Antibody Fv edits against an HTH asnC-type domain-containing protein

Target, an HTH asnC-type domain-containing protein from Bacilli: MDKTDVIIMNELQKNARCSLKELEAKCFITSPAIAIRINRLEKNGIIKKYQAIVDLPKLDYHVKAFIRLQLDPNLEPDFYQFVSHSAHVLQCDCVTGDYSQLLQVAFSNTGALDSFVNEVSKFGKTSTQIVFSTSVDNRGPKISSENI

Starting Fv, with heavy (HC) and light (LC) chains each numbered sequentially: VH: DVQLQESGPSLVKPSQTLSLTCSVTGDSVKSGDWSWIRKFPGNRLEYMGYVNFEGDTSYNPSLKSRISITRDTSKNQYYLDLNSVTTEDTATYYCANFSGEYWGQGTLVTVSA VL: DIVLTQSPATLSVTPGNSVSLSCRASQSVNIYLHWYQQKSHESPRLLIKYASRRMSGIPSRFRGRGRGTRFRLSINSVETEDFGMYFCQQNLEPTTTFGGGTKLEIK

The predicted pose of the binder on its target:
């Protein structure tokens, strides 16, 4: 991966609908050359997928929360299946510390969140933090082109 | 402790809607995931779909245009509706929880003119 | 869809002998493969969940193994009560599927 690939990836992270012509202006190579590089980045899995990021409150998701869970080891398969089938789990990470799982979830109201927390509590001890505001939302990192 | 029981007609005419009820005791329909499965003559099982604790559904793609699974948490029941049935829908229908630990006794539904 | 292929379709055995039933998935289901027994005029009975976890009350002669795409159910010293249909099921994906079944019958 070279400096040109870094520019392409950083621009696509800002706007995935960026045209090949716009990328030409930043990369100083032709549109066909950029298309070949993008295809290579997709084929080798550096670009995993393209996904729209939506405004949750405008879609009636007014409550975002983090749920920490100390997962009972005997219930791991049950838990991973539960979260993979849930429409309201945005992310689930295995973490260190006093809890082993960290869920990010979104719901229309606190009653729906409460029902979900009750179901999660079947898998172990939980601690819930409701989000008041988000100063930096989900985004990729700025990729470095150092040592080119 | 947890018991499921199917109820509904044993005979349905072609092109009509097959409607079945599963009554749940010993657990709340509100707090679990609940399935419908059927067994054809010849001992083939087909998973039809489920409704989860949030009320969201997942259906077998081969049935997706014809199937509906709903629930009534106040009656502690959930339901199967299968539209536009044919003789090929003749089967024993079971309700079960998603994990497969609890099953109803099954009800034979024959689709015949 | 994930297709589960069970073999053999029919397995004839003399009580006391041991058998092994096969279930193969068209793509990996990790450990989310479960085994059911169904006797005549009964509802399916969950024997083994997550490939190898025997359900409470299931005799120790039933053992499951496998991960990914290849799974087996072993029955050591088959008893007369064991005859019937055996099904594998995957529920890794929301589109849950069953195998075609293996009939275990007396030889």

All structures here were modelled, and every binding outcome is a prediction drawn from those models rather than a measurement.

1. The first candidate combined LC p.Tyr32Phe in CDR-L1 with LC p.Arg53Ile in CDR-L2, and ranked far lower than the starting design, which remained the incumbent. LC Tyr32 had rested against target Pro77 and Gln81 and hydrogen-bonded to the Pro77 backbone, while LC Arg53 had bonded to the backbone of target Asn74. The variant could not be placed reliably. Both edits removed hydrogen-bond donors, a plausible cost, but their effects could not be separated.

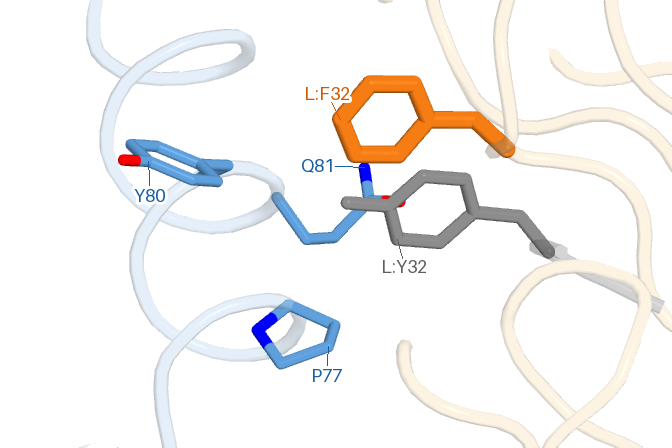
LC p.Tyr32Phe beside target Pro77, Tyr80 and Gln81, with the old side chain gray, the new one orange and target residues blue. Here and below, any dashes link polar atoms that lie close in one sampled model; only those that persist from model to model count as bonds in the text.

2. With HC p.Asn52Leu in CDR-H2 and LC p.Asn91Gln in CDR-L3, predicted binding was reduced. HC Asn52 had made no consistent target contact, whereas LC Asn91 had hydrogen-bonded to target Gln81 through both backbone and side chain. The longer amide may have fitted poorly there, although the modelled complex was uncertain and the HC edit could also have contributed.

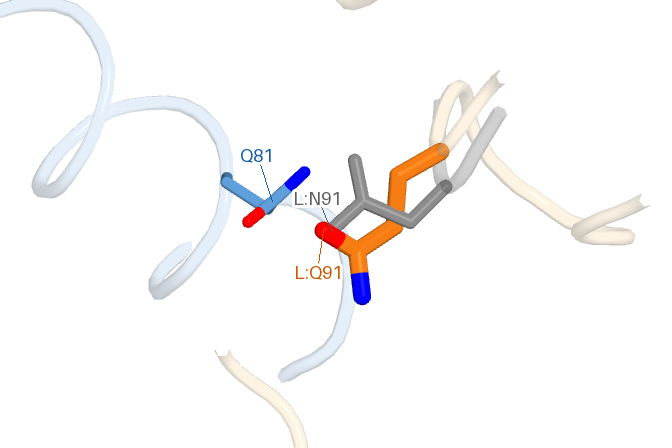
LC p.Asn91Gln next to target Gln81.

3. LC p.Leu92Lys, in CDR-L3, was predicted to be neutral and was not kept. Leucine and lysine made the same hydrogen bond from their backbone to target His85. A main-chain contact needs no particular side chain, which probably explains why a charged residue could stand in for a hydrophobic one.

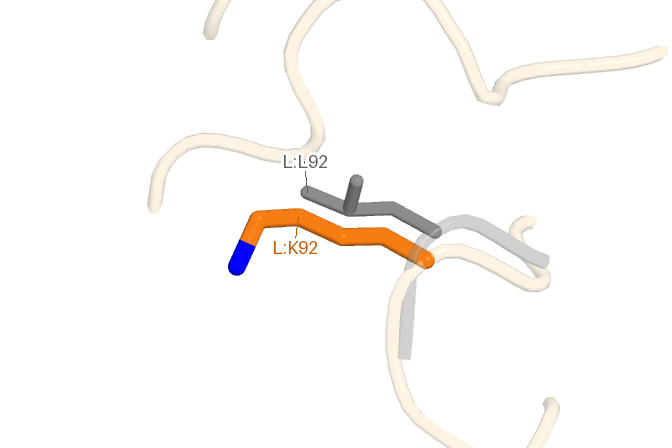
LC p.Leu92Lys, with no target residue near enough to be drawn.

4. Predicted affinity fell sharply when LC p.Arg53Leu was paired with LC p.Glu93Tyr in CDR-L3. LC Arg53 had donated a hydrogen bond to the target Asn74 backbone, and LC Glu93 had only grazed target His85. No dependable binding mode emerged. Leucine's side chain cannot replace the arginine's bond, but the bulky new tyrosine remained an alternative cause.

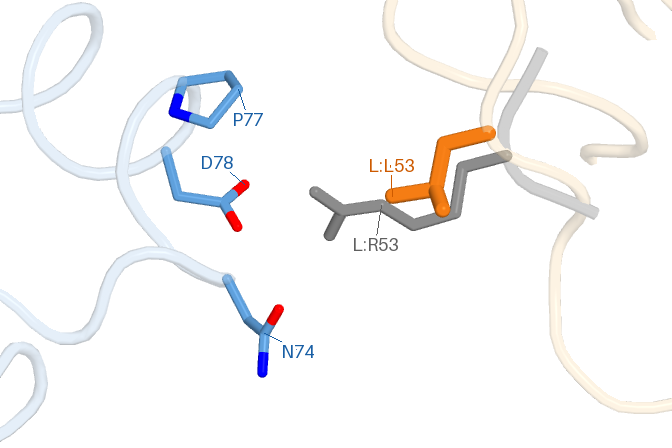
LC p.Arg53Leu near target Asn74, Pro77 and Asp78.

5. LC p.Arg53Lys alone left predicted binding essentially unchanged, and the incumbent stayed. Lysine preserved the hydrogen bond to the target Asn74 backbone, and LC Tyr50 gained one to the backbone of target Asp78. This suggested that either long, positively charged donor suited the site, which lay near the acidic Asp78.

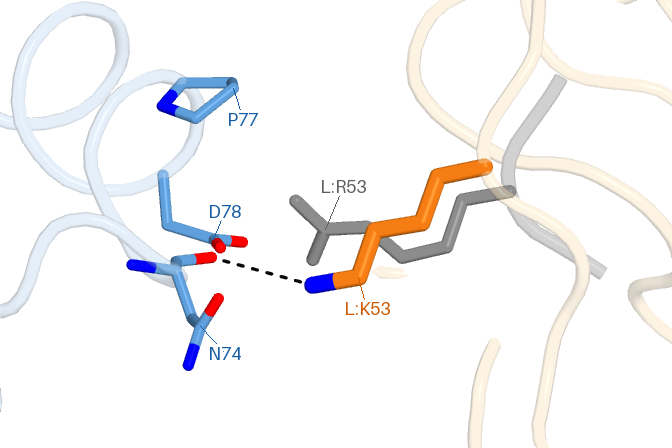
LC p.Arg53Lys with target Asn74, Pro77 and Asp78.

6. A candidate carrying HC p.Phe53Tyr in CDR-H2 and LC p.Arg53Tyr was predicted to bind much worse. HC Phe53 had nestled against target Phe82, Phe116 and Glu119, a largely aromatic patch formed by helices. The new contacts could not be trusted. Burying a hydroxyl in that patch may have been costly, as may losing the flexible LC arginine that reached target Asn74.

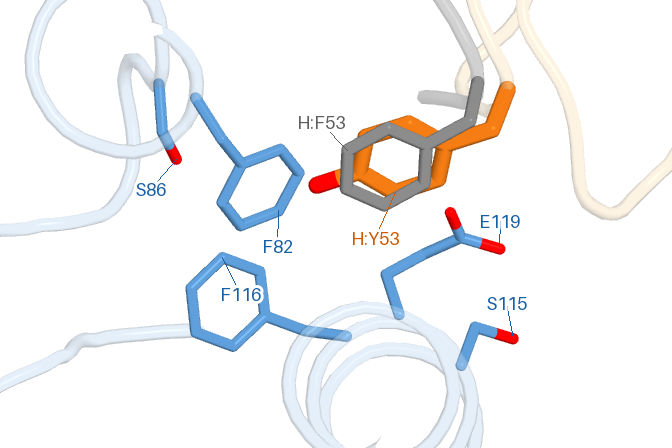
HC p.Phe53Tyr among target Phe82, Ser115, Phe116 and Glu119.

7. On its own, LC p.Tyr32Gln was predicted to be strongly deleterious. The tyrosine had offered target Pro77 and Gln81 a broad ring, with its hydroxyl reaching the Pro77 backbone. Glutamine gave no convincing complex. It can donate a hydrogen bond but lacks the same reach and flat surface, so polarity alone was apparently insufficient here.

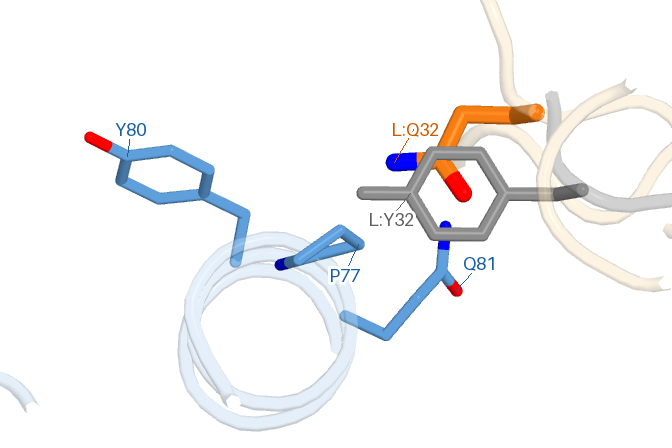
LC p.Tyr32Gln facing target Pro77, Tyr80 and Gln81.

8. HC p.Ser31Glu in CDR-H1, together with HC p.Phe53Met, ranked far below the incumbent. HC Ser31 had lightly brushed target Glu119 and Lys122, beside the patch occupied by HC Phe53. The variant's placement was unresolved. A carboxylate might have been repelled by Glu119 despite the nearby lysine, and flexible methionine might have matched the target's phenylalanines less well than a ring did.

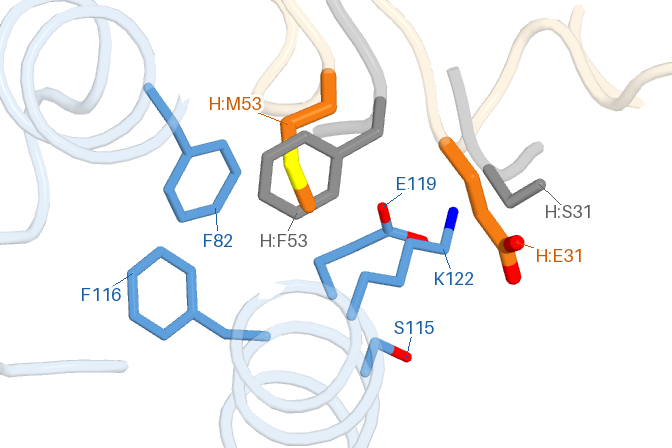
HC p.Phe53Met and HC p.Ser31Glu with target Phe82, Phe116, Glu119 and Lys122.

9. Combining HC p.Phe53Leu with LC p.Leu92Asn greatly reduced predicted binding, and the Fv found no well-defined position. Leucine kept HC position 53 hydrophobic but offered less surface to target Phe82 and Phe116. LC position 92 had bonded to target His85 through its backbone and had tolerated lysine, so the lost ring seemed the likelier cause, though this pair could not establish that.

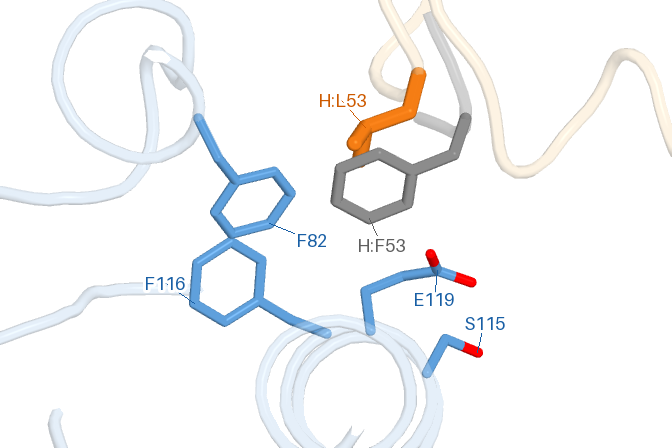
HC p.Phe53Leu against target Phe82, Ser115, Phe116 and Glu119.

10. With HC p.Glu54Leu in CDR-H2 and LC p.Asn91Thr, predicted affinity rose sharply, and this candidate became the incumbent. HC Glu54 had leaned on target His88, in a loop; leucine instead met target Phe107 on a strand and Ala112 on a helix, a nonpolar surface better suited to hydrocarbon than to charge. LC Thr91 kept a side-chain hydrogen bond to target Gln81, while its backbone bonded to target His85 in place of Gln81. Elsewhere, the HC Gly32 backbone gained a bond to target Glu119, and HC Phe53 extended its packing to target Ser115. The Fv seemed to have settled more closely, but neither edit could be credited alone.

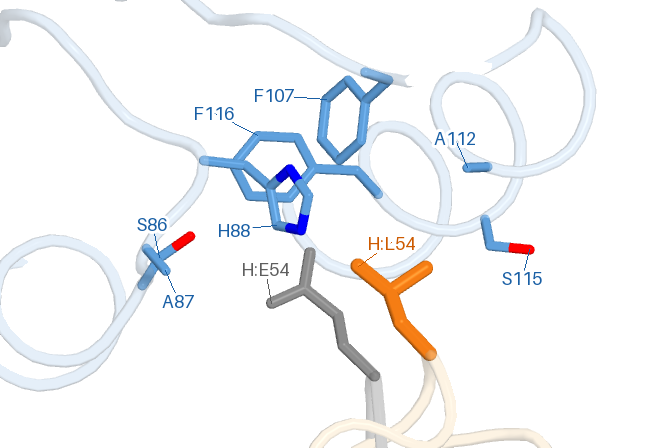
HC p.Glu54Leu near target His88, Phe107, Ala112 and Phe116.

11. On that new background, HC p.Leu54Phe and HC p.Asp56Met, both in CDR-H2, were predicted to be highly deleterious. HC Leu54 had fitted against target Phe107 and Ala112, while HC Asp56 had made only glancing contact with target His88. Modelling gave no reliable arrangement. Phenylalanine may have been too large for the site, or removing the aspartate may have disturbed the binder's loop.

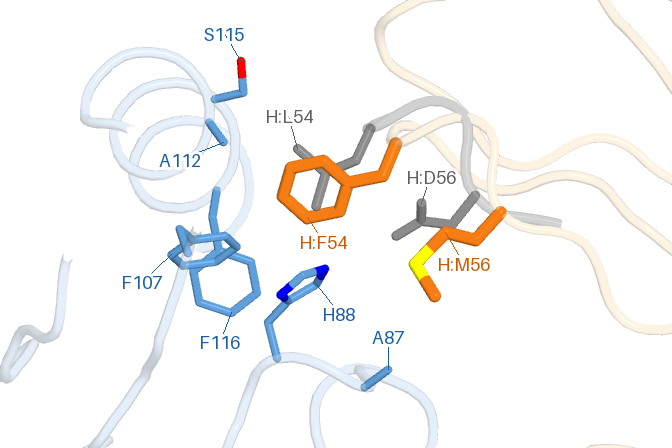
HC p.Leu54Phe and HC p.Asp56Met beside target His88, Phe107 and Ala112.

12. The candidate with HC p.Phe53Met and LC p.Thr91Ser ranked much lower. HC Phe53 had covered target Phe82, Ser115, Phe116 and Glu119, and LC Thr91 had bonded to target Gln81 and His85; what replaced these contacts was unclear. Serine retained a hydroxyl but lost the methyl group that may have oriented it. Methionine again accompanied a large loss, consistent with a need for the ring, though again alongside another edit.

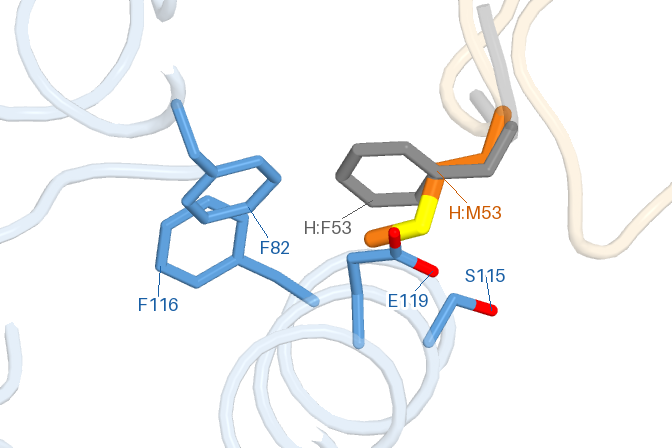
HC p.Phe53Met with target Phe82, Ser115, Phe116 and Glu119.

13. HC p.Ser31Trp plus LC p.Thr91Gln caused a steep fall in predicted affinity. In the incumbent, HC Ser31 hydrogen-bonded to target Glu119 and Lys122, and LC Thr91 to target Gln81 and His85. Both edits put larger side chains where small hydroxyl residues had made close polar contacts. Crowding was a reasonable inference, but there was no trustworthy complex to confirm it.

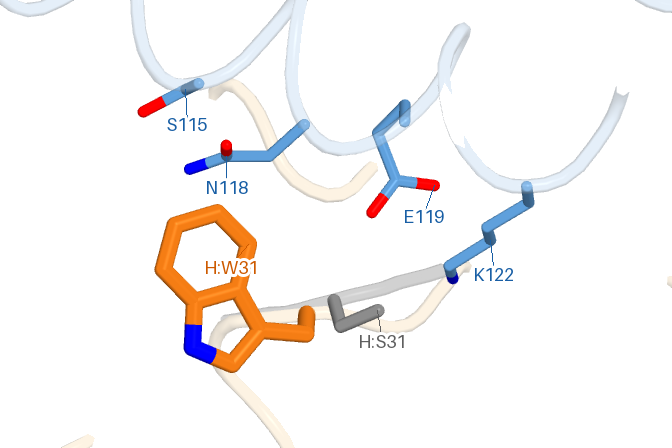
HC p.Ser31Trp laid onto the earlier design's pose, near target Ser115, Asn118, Glu119 and Lys122.

14. The single CDR-H1 edit HC p.Gly32Lys gave a candidate predicted to bind worse. Glycine's backbone bond to target Glu119 disappeared, and lysine found no lasting partner despite its complementary charge. HC Ser31 lost its side-chain bonds to target Glu119 and Lys122, gaining a backbone bond to the latter, and HC Leu54 came away from target Ala112. Glycine's small size or flexibility had probably let the loop approach the helix.

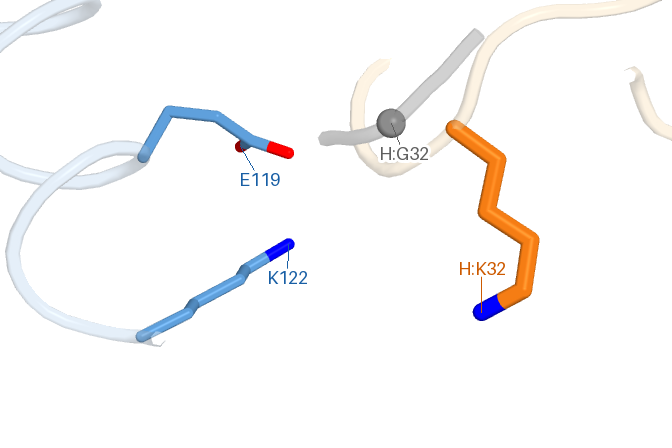
HC p.Gly32Lys alongside target Glu119 and Lys122.

15. HC p.Phe98Tyr, in CDR-H3, improved predicted binding and was carried forward into a new incumbent. Both rings lay against target His85, so the contacts at this position did not explain the gain. The added hydroxyl may have suited the polar surroundings while preserving aromatic packing, but no hydrogen bond from it to the target was evident.

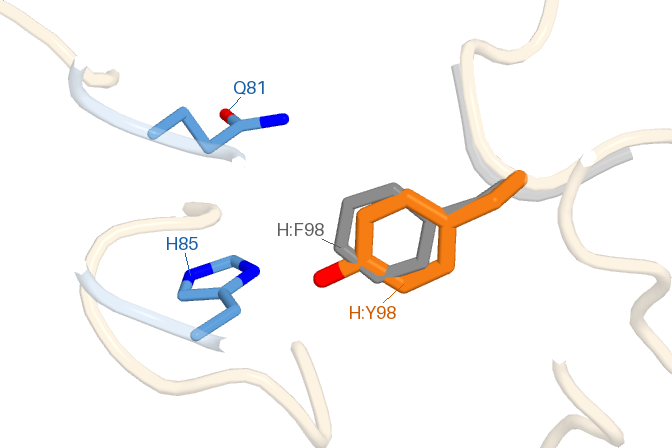
HC p.Phe98Tyr next to target Gln81 and His85.

16. Together, HC p.Phe53Lys and HC p.Leu54Ala were predicted to be severely deleterious. HC Phe53 had occupied the patch around target Phe82 and Phe116, with HC Leu54 touching target Ala112 in this incumbent. The variant's binding geometry was uncertain. Placing a charge against aromatic rings while trimming the neighbouring side chain probably removed much of the hydrophobic fit of CDR-H2.

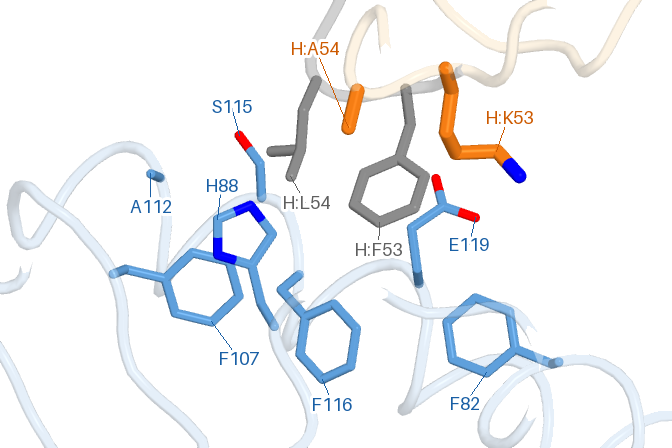
HC p.Phe53Lys and HC p.Leu54Ala with target Phe82, Phe107, Ala112 and Phe116.

17. After HC p.Lys30Thr in CDR-H1, predicted binding was about the same, and the incumbent was retained. Lysine had made no persistent contact, and threonine only skimmed target Glu119. The position appeared peripheral, with its positive charge contributing little despite the nearby acid.

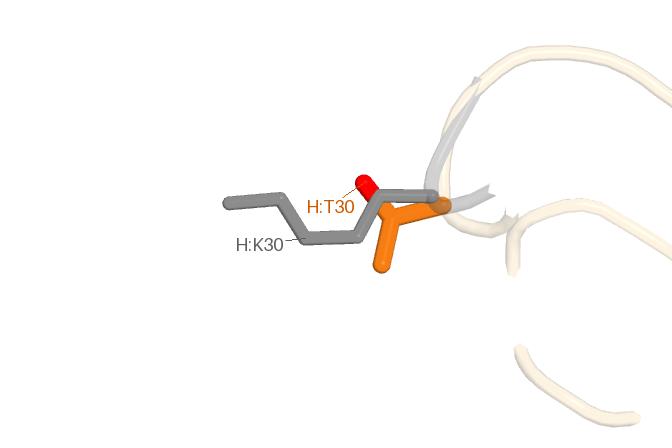
HC p.Lys30Thr, with no target residue within drawing distance.

The best design overall was candidate 15, carrying HC p.Glu54Leu, HC p.Phe98Tyr and LC p.Asn91Thr. It ranked far higher than the start, and its interface was modelled with confidence.

Final Fv: VH: DVQLQESGPSLVKPSQTLSLTCSVTGDSVKSGDWSWIRKFPGNRLEYMGYVNFLGDTSYNPSLKSRISITRDTSKNQYYLDLNSVTTEDTATYYCANYSGEYWGQGTLVTVSA VL: DIVLTQSPATLSVTPGNSVSLSCRASQSVNIYLHWYQQKSHESPRLLIKYASRRMSGIPSRFRGRGRGTRFRLSINSVETEDFGMYFCQQTLEPTTTFGGGTKLEIK

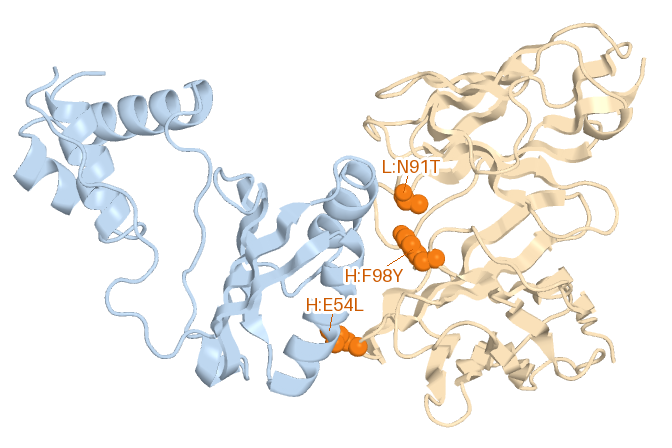
The whole final complex, with the target pale blue, the binder pale orange and side chains that differ from the start as orange spheres.

The predictions favored a hydrophobic CDR-H2, with HC Phe53 against target Phe82, Ser115, Phe116 and Glu119, and a medium aliphatic residue, HC Leu54, at target Ala112. Beside these they favored small residues: HC Ser31 bonded to target Glu119 and Lys122, and the HC Gly32 backbone to Glu119. Around target Gln81 and His85, the preferred combination was a compact hydroxyl residue, LC Thr91, with tyrosine rather than phenylalanine at HC 98, supported by LC Pro94 and the backbone of LC 92. The benefit of HC Leu54 and LC Thr91 was seen only as a pair.

Along target Asn74 to Gln81, the models favored LC Tyr32 against Gln81 and a long cationic donor, arginine or lysine, at LC 53. In the final design that arginine reached the Asn74 backbone and formed a salt bridge with Asp78. LC Ile31 and LC Tyr50, never edited, covered target Pro77, with the tyrosine also bonding to Asp78.

The predictions argued directly against glutamine at LC 32 and lysine at HC 32. Less directly, through paired edits, they argued against replacing HC Phe53, putting hydrophobic or aromatic residues at LC 53, and enlarging HC Ser31, HC Leu54 or LC Thr91.